# Reading a minibinder's interface with a bacteriocin immunity protein

The target, a bacteriocin immunity protein from Leuconostoc: MFKNNDQKFLMSFVSNHANLTDAEKNIISKTLNQLNDQHVSQYREMGLLTHSLQILSLNCKLSTDGLLLLKKLHQKDWFVGILYNLRFLR

The starting design, a 94-residue minibinder: SDLDEAFEELEEQFDELYEEGEEHGSEDEADEFFEILRDELARPTDKKQVIISLKKIEDKYEKKDEEDSPVGRAAIRLLRAMIDFLEELEEEED

The site is mostly helical. The target's Trp78, Phe79, Val80, Leu83 and Leu86 offer a hydrophobic surface, flanked by Lys71, Lys72 and Lys76 on one side and Arg87 and Arg90 on the other. Every structure and binding effect described here is computed, not measured. Each variant is made from, and compared with, the best design so far, and all swaps are in the binder.

## 1. Asp46Thr

Asp46, in a binder loop, rests against target Arg90. Does its negative charge matter?

The swap is predicted to be harmless but brings no gain, so it is set aside. Threonine keeps the contact, suggesting that the charge is dispensable.

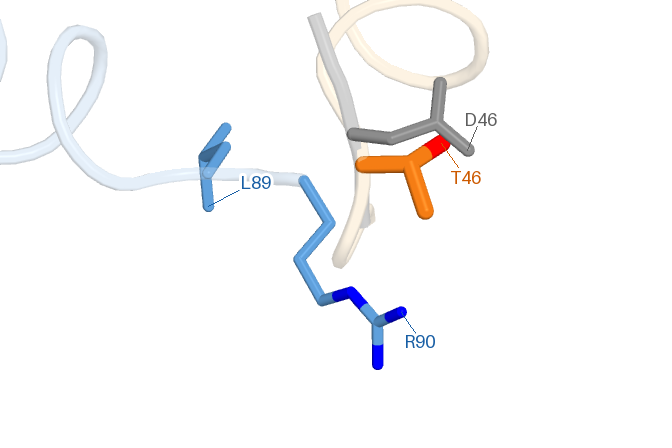
Asp46Thr near target Leu89 and Arg90, with the old side chain gray, the new one orange and target residues blue. The close-ups each come from a single predicted structure, whose polar contacts are dashed; the discussion ignores those that don't recur across predictions.

## 2. Phe85Tyr

Phe85, on the binder's fourth helix, only grazes target Leu83. What does adding a hydroxyl do?

The modelled interface is about the same, and Phe85 stays. Tyrosine brushes target Leu83 and Arg87, probably too lightly to count.

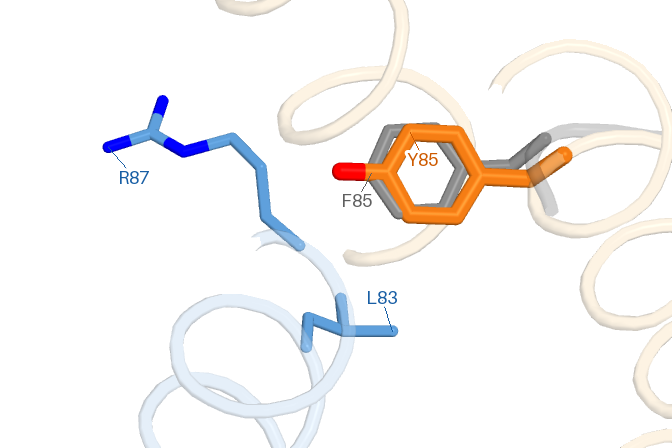
Phe85Tyr beside target Leu83 and Arg87.

## 3. Phe7Glu and Tyr18Gln

On the first helix, Phe7 lies against target Leu83 and Tyr84, while Tyr18 contacts target Lys72 and hydrogen-bonds to Gln75. What happens when both rings give way to polar side chains?

The modelled interface improves, and both swaps are carried forward. Glu7 forms a salt bridge with target Arg87 and a hydrogen bond to the Met1 backbone. Gln18 keeps the bond to target Gln75 and adds one to the Lys72 backbone. These polar pairings may suit the borders of the hydrophobic patch, though neither swap can be credited alone.

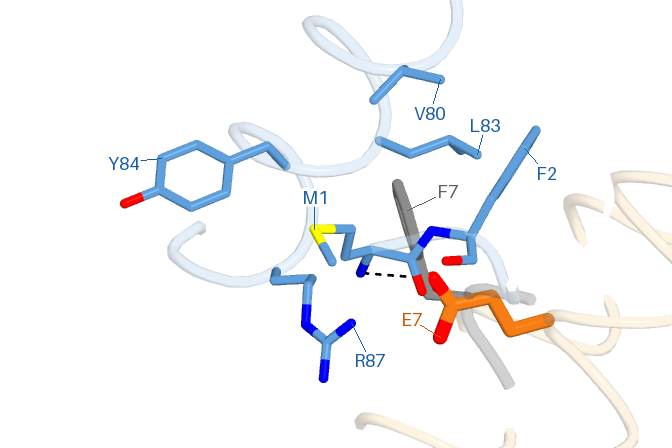
Phe7Glu among target Met1, Leu83, Tyr84 and Arg87.

## 4. Phe14Asn and Leu41Lys

Phe14, on the first helix, nestles against target Gln75, Lys76 and Phe79. Leu41, on the second, skims target Ile82. Can these positions turn polar?

The predicted loss is large, and the variant is dropped. It has no reliable placement on the target, so new contacts cannot be read. Losing the ring's hydrophobic contact is a plausible cause, but the lysine may contribute.

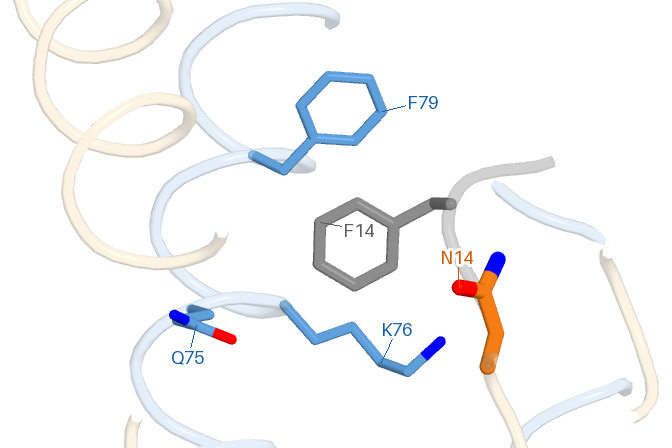
Phe14Asn with target Gln75, Lys76 and Phe79, the variant laid onto the earlier design's pose.

## 5. Glu19Ala and Leu37Tyr

Glu19 just reaches target Lys72, and Leu37, on the second helix, leans on target Trp78. How does shrinking one and enlarging the other play out?

The variant underperforms in silico and is discarded. Ala19 has no lasting target contact, while Tyr37 touches both target Trp78 and Phe79. The added contact does not explain the loss; perhaps the ring fits awkwardly.

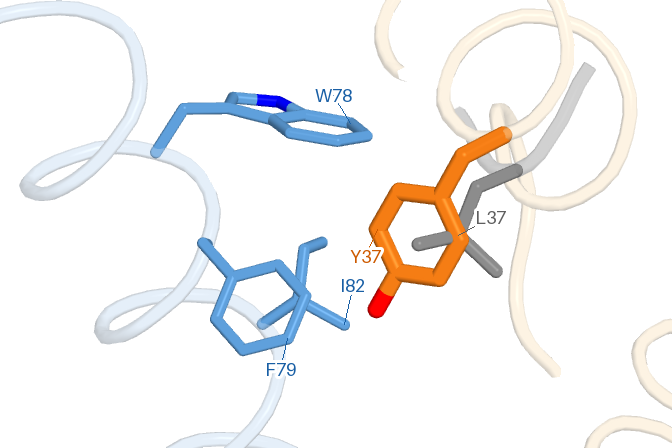
Leu37Tyr beside target Trp78, Phe79 and Ile82.

## 6. Glu7Leu and Glu22Asn

Glu7 pairs with target Arg87. Glu22, on the same helix, forms a salt bridge with target Lys72 and a hydrogen bond with His17. What follows from removing both charges?

The predicted effect is negative, so both glutamates remain. Leu7 merely brushes target Met1 and Phe2. Asn22 contacts target Phe13 and hydrogen-bonds to His17 and Lys72. Two salt bridges disappear, possibly with too little to replace them.

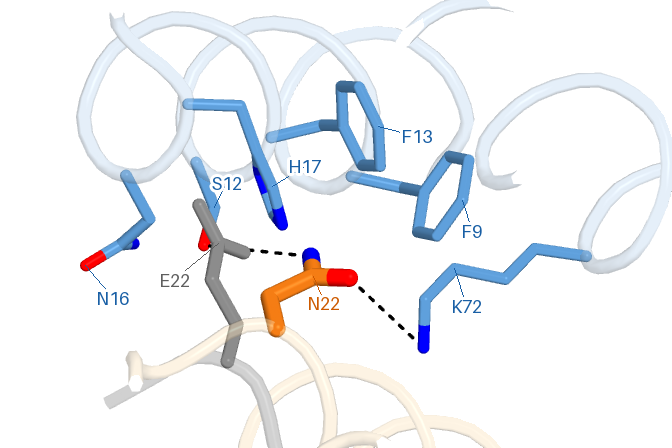
Glu22Asn near target Phe13, His17 and Lys72, with the old binder laid onto the new pose.

## 7. Phe14Tyr and Leu37Phe

Phe14 sits against target Gln75, Lys76 and Phe79, and Leu37 against Trp78. How do slightly larger residues fare here?

The modelled interface deteriorates, and neither swap is kept. Tyr14 hydrogen-bonds to the target's Lys76 backbone but leaves Gln75, and Phe37 adds contact with target Phe79. Nearby, binder Asp15 loses its salt bridge to target Lys76, hinting that the extra bulk disturbs the fit.

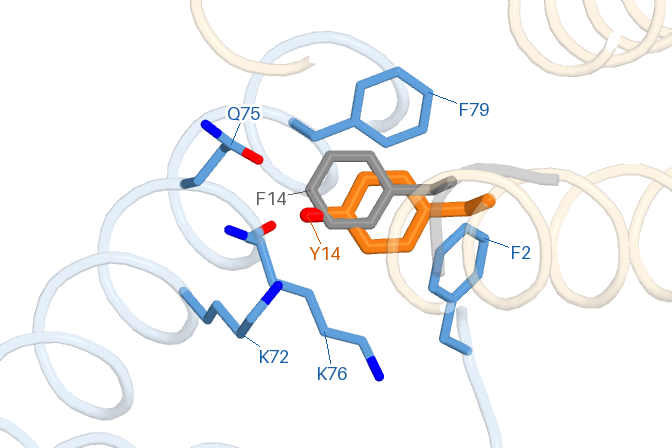
Phe14Tyr among target Phe2, Gln75, Lys76 and Phe79.

## 8. Phe34Ala

Phe34, on the second helix, presses against target Gln75. What is its ring worth?

Removing it is predicted to be helpful, and Ala34 is carried forward. Alanine only grazes target Gln75 and Trp78, but farther away binder Leu3, Asp4 and Glu7 gain contacts with target Arg87, including a salt bridge from Asp4. Losing the ring may let the whole binder settle differently.

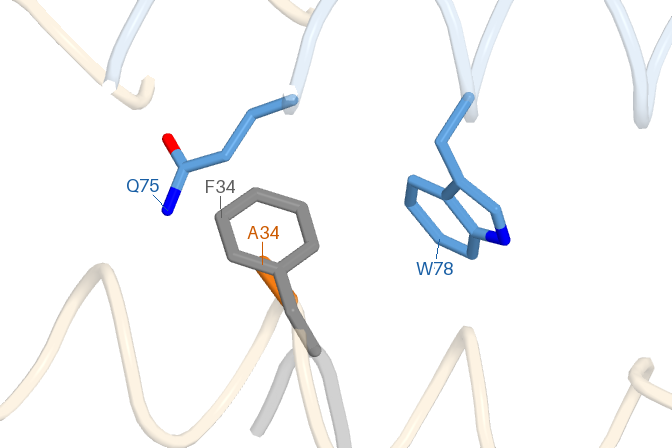
Phe34Ala beside target Gln75 and Trp78.

## 9. Glu11Phe and Phe14Arg

Glu11 touches target Val80 and lies near the like-charged Asp6. Phe14 now contacts target Gln75, Lys76, Trp78 and Phe79. What if the ring moves to position 11 and position 14 turns positive?

The modelled interface deteriorates sharply, and the variant is abandoned. No dependable binding arrangement emerges. Arginine would bring positive charge beside target Lys76 and the nonpolar Phe79, a likely mismatch, although Phe11 could also crowd the site.

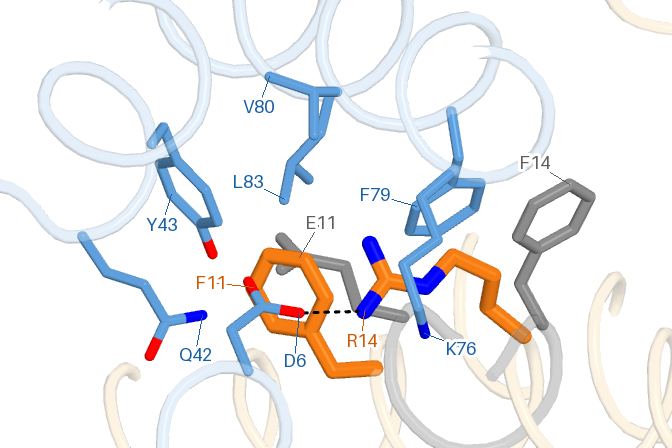
Glu11Phe and Phe14Arg with target Asp6, Lys76, Phe79 and Val80.

## 10. Glu19Ile and Glu22Ile

Glu19 makes glancing contact with target Ser12 and Lys72, while Glu22 bonds to target His17 and Lys72. How do two branched hydrophobic residues compare?

The variant outperforms in silico and becomes the best design so far. Ile19 lies against target Lys8 and Phe9, and Ile22 fits among target Phe9, Ser12, Phe13, Asn16 and Lys72. Together they cover a second hydrophobic patch, which probably more than repays the lost salt bridge.

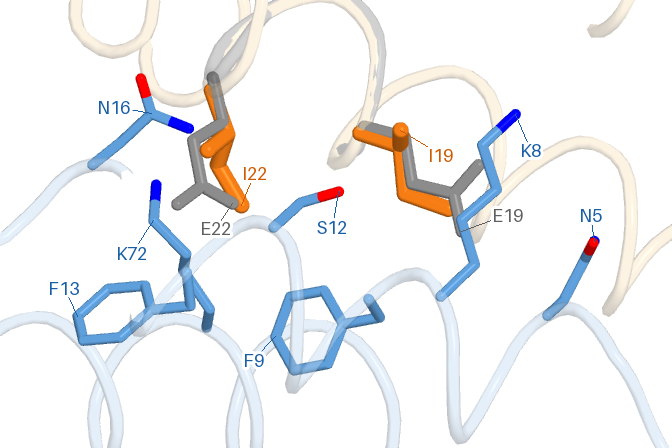
Glu22Ile and Glu19Ile near target Lys8, Phe9, Phe13 and Lys72, with the old binder laid onto the new pose.

## 11. Lys64His

Lys64, on the third helix, has no persistent target contact. Does histidine change anything?

The predicted effect is neutral, and Lys64 stays. Histidine finds no steady partner either, presumably because this position lies away from the site.

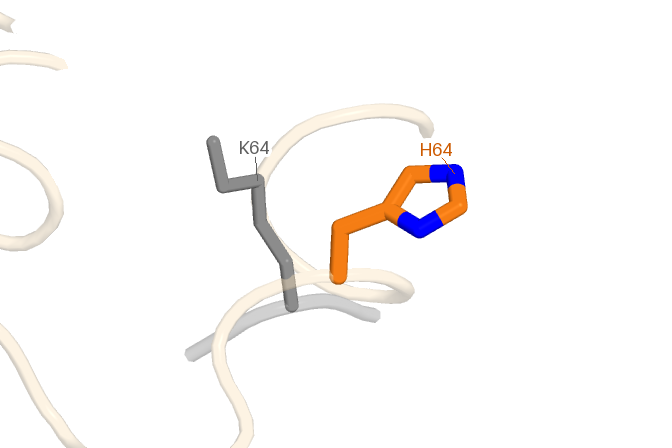
Lys64His, with no target residue close enough to be drawn.

## 12. Ala34Ile and Lys47Leu

Ala34 now touches target Gln75. Lys47, on the third helix, contacts target Leu89 and hydrogen-bonds to the backbone of Leu89 and Arg90. What do two greasier residues do?

The variant performs about as well in silico and is not adopted. Ile34 still meets target Gln75, and Leu47 keeps the Leu89 contact without the hydrogen bonds. Those bonds appear expendable, unless the swaps offset each other.

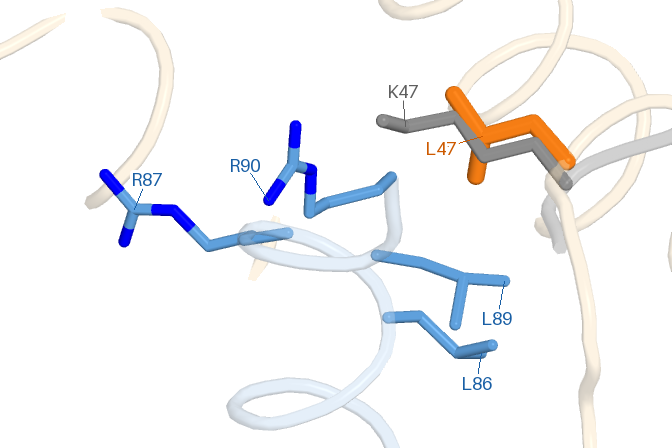
Lys47Leu near target Leu86, Arg87, Leu89 and Arg90.

## 13. Asp46Thr and Lys47Leu

Asp46 skims target Leu89 and Arg90, the residues to which Lys47 hydrogen-bonds. Can this corner give up both charges?

The pair is predicted to be harmless, leaving the best design so far unchanged. Thr46 faintly touches target Leu89, and Leu47 brushes target Leu86 and Leu89. This edge seems to contribute little.

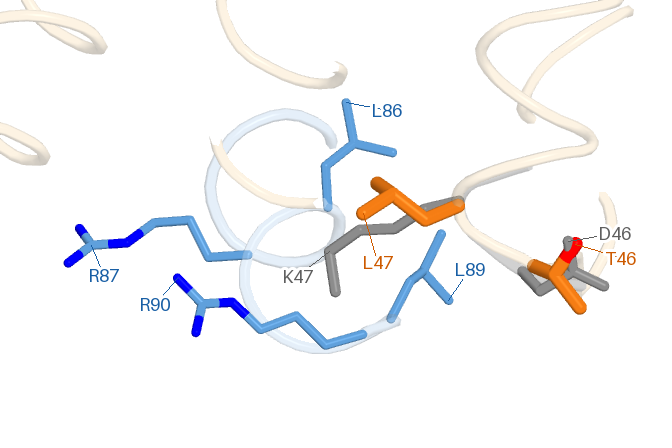
Lys47Leu and Asp46Thr near target Leu86, Leu89 and Arg90.

## 14. Leu41Met

Leu41 now rests on target Ile82. Is a more flexible hydrophobic chain any different?

There is no clear predicted gain or loss, so leucine remains. Met41 contacts target Trp78 instead, apparently trading one nonpolar partner for another.

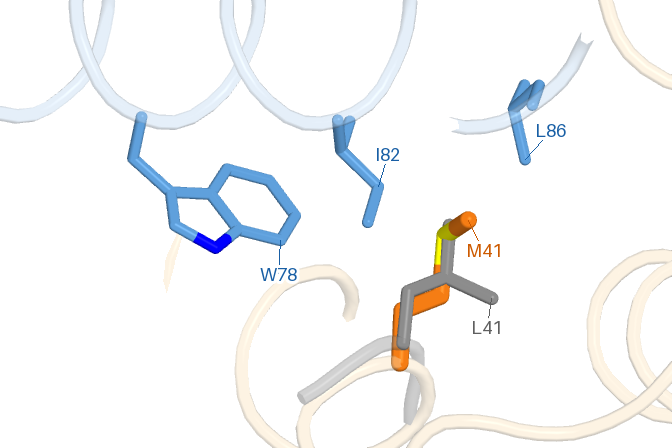
Leu41Met among target Trp78, Ile82 and Leu86.

## 15. Phe14Ile and Ile19Tyr

Phe14 contacts target Gln75, Lys76 and Phe79, while Ile19 contacts target Lys8 and Phe9. What if the first becomes branched and the second aromatic?

The change is predicted to be harmful and is rejected. Ile14 touches target Phe79 and Leu83 but leaves Gln75 and Lys76. Tyr19 meets target Lys8 and Ser12 but loses Phe9. Either could be responsible, and both suggest that shape matters alongside hydrophobicity.

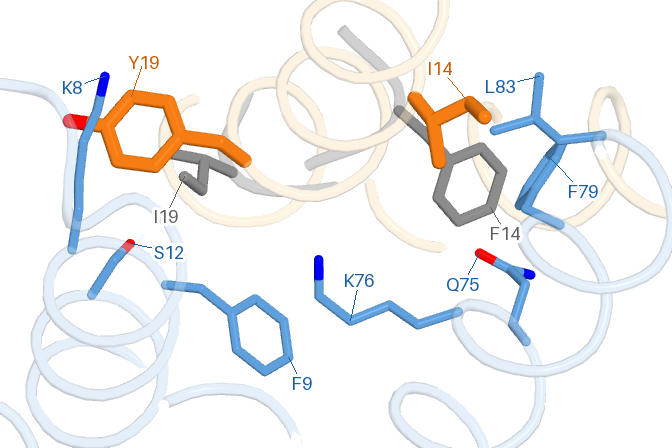
Phe14Ile and Ile19Tyr with target Lys8, Phe9, Gln75, Lys76 and Phe79.

## 16. Glu7Ser

Glu7 lies along target Arg87 and forms a salt bridge with it. How much depends on that pairing?

The modelled interface holds steady, and Glu7 is retained. Serine scarcely reaches target Leu83 and Arg87, so this bridge looks optional, perhaps because binder Asp4 also pairs with the arginine.

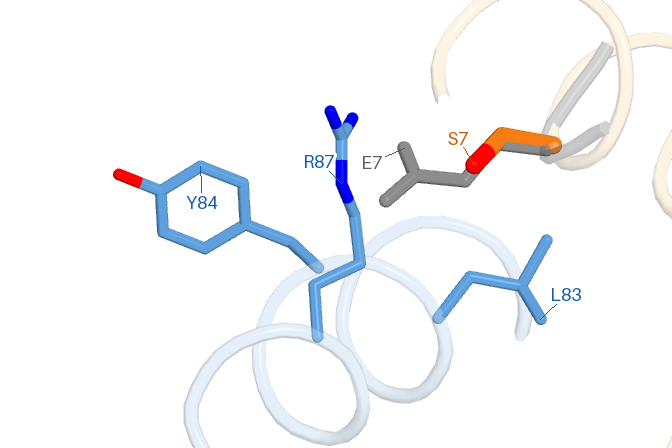
Glu7Ser near target Leu83, Tyr84 and Arg87.

## 17. Phe85Tyr

Phe85 now has no lasting target contact. Does tyrosine behave differently in this updated binder?

The predicted effect is again neutral, and the swap is left out. Tyr85 grazes target Leu83 and Arg87 as before, consistent with a peripheral position.

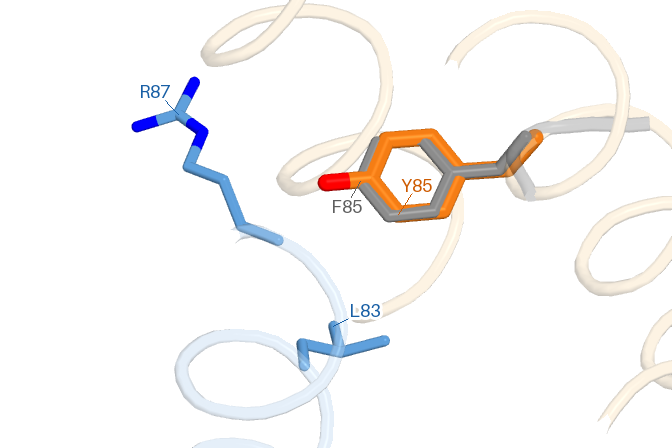
Phe85Tyr near target Leu83 and Arg87.

## 18. Leu41Pro and Lys47Tyr

Leu41 touches target Ile82, and Lys47 bonds to the target backbone at Leu89 and Arg90. What do proline and tyrosine make of these spots?

The result is a predicted loss, and neither is kept. Pro41 contacts target Ile82 and Leu86, while Tyr47 hydrogen-bonds to the target's Leu86 backbone instead. Proline lacks the backbone NH that helices rely on and may distort the second helix, though the tyrosine could share the blame.

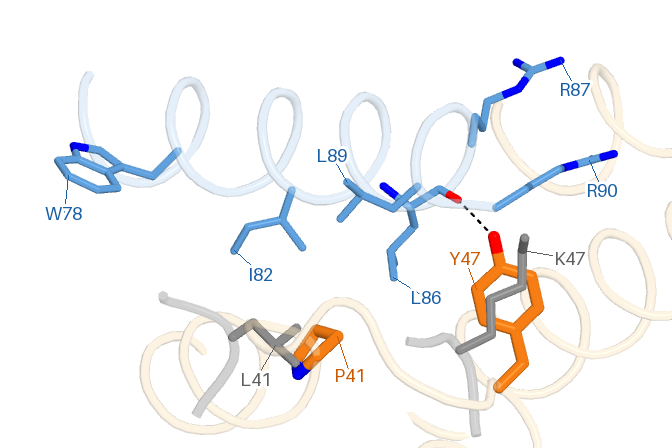
Lys47Tyr and Leu41Pro near target Ile82, Leu86, Leu89 and Arg90.

## What this target wants from a binder

The best design overall is variant 10: SDLDEAEEELEEQFDELQIEGIEHGSEDEADEFAEILRDELARPTDKKQVIISLKKIEDKYEKKDEEDSPVGRAAIRLLRAMIDFLEELEEEED

It carries Phe7Glu, Tyr18Gln, Glu19Ile, Glu22Ile and Phe34Ala. It far outperforms the starting design in silico, and its interface is predicted with confidence.

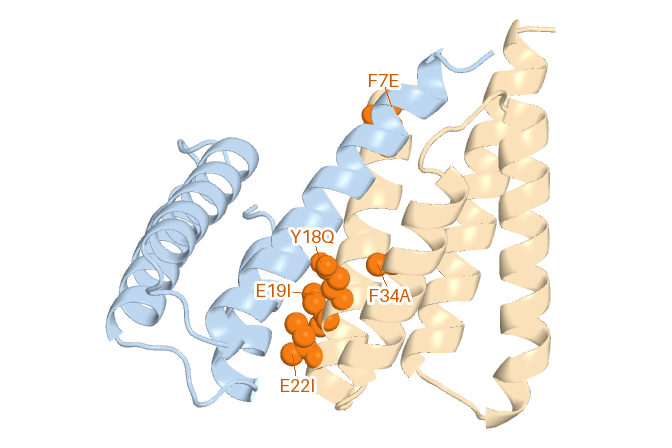
The final complex, with the target pale blue, the binder pale orange and side chains that differ from the start as orange spheres.

The predictions favor two hydrophobic contact areas. Binder Leu10, Phe14, Leu37, Leu78 and Met82 gather around target Phe79, while binder Ile19 and Ile22 cover the patch at target Phe9 and Phe13. Phenylalanine looks best at position 14 and leucine at 37: every variant replacing either fares worse, although each also carries a second swap.

Around these areas, the predictions favor polar partners. Binder Gln18 hydrogen-bonds to target Gln75, and acidic residues meet the target's positive charges: Asp4 and Glu7 at Arg87, Asp15 at Lys76, Glu27 at Lys72, and Asp31 at Lys71 and Lys72. Not every bridge is essential, since serine also serves at position 7. Binder positions 46, 64 and 85 tolerate the swaps tried, as do 47 with leucine and 41 with methionine.

The predictions argue against phenylalanine at binder position 34 and, less directly, against aromatic rings at 19 and 37, lysine or proline at 41, and above all a polar or charged side chain in place of Phe14.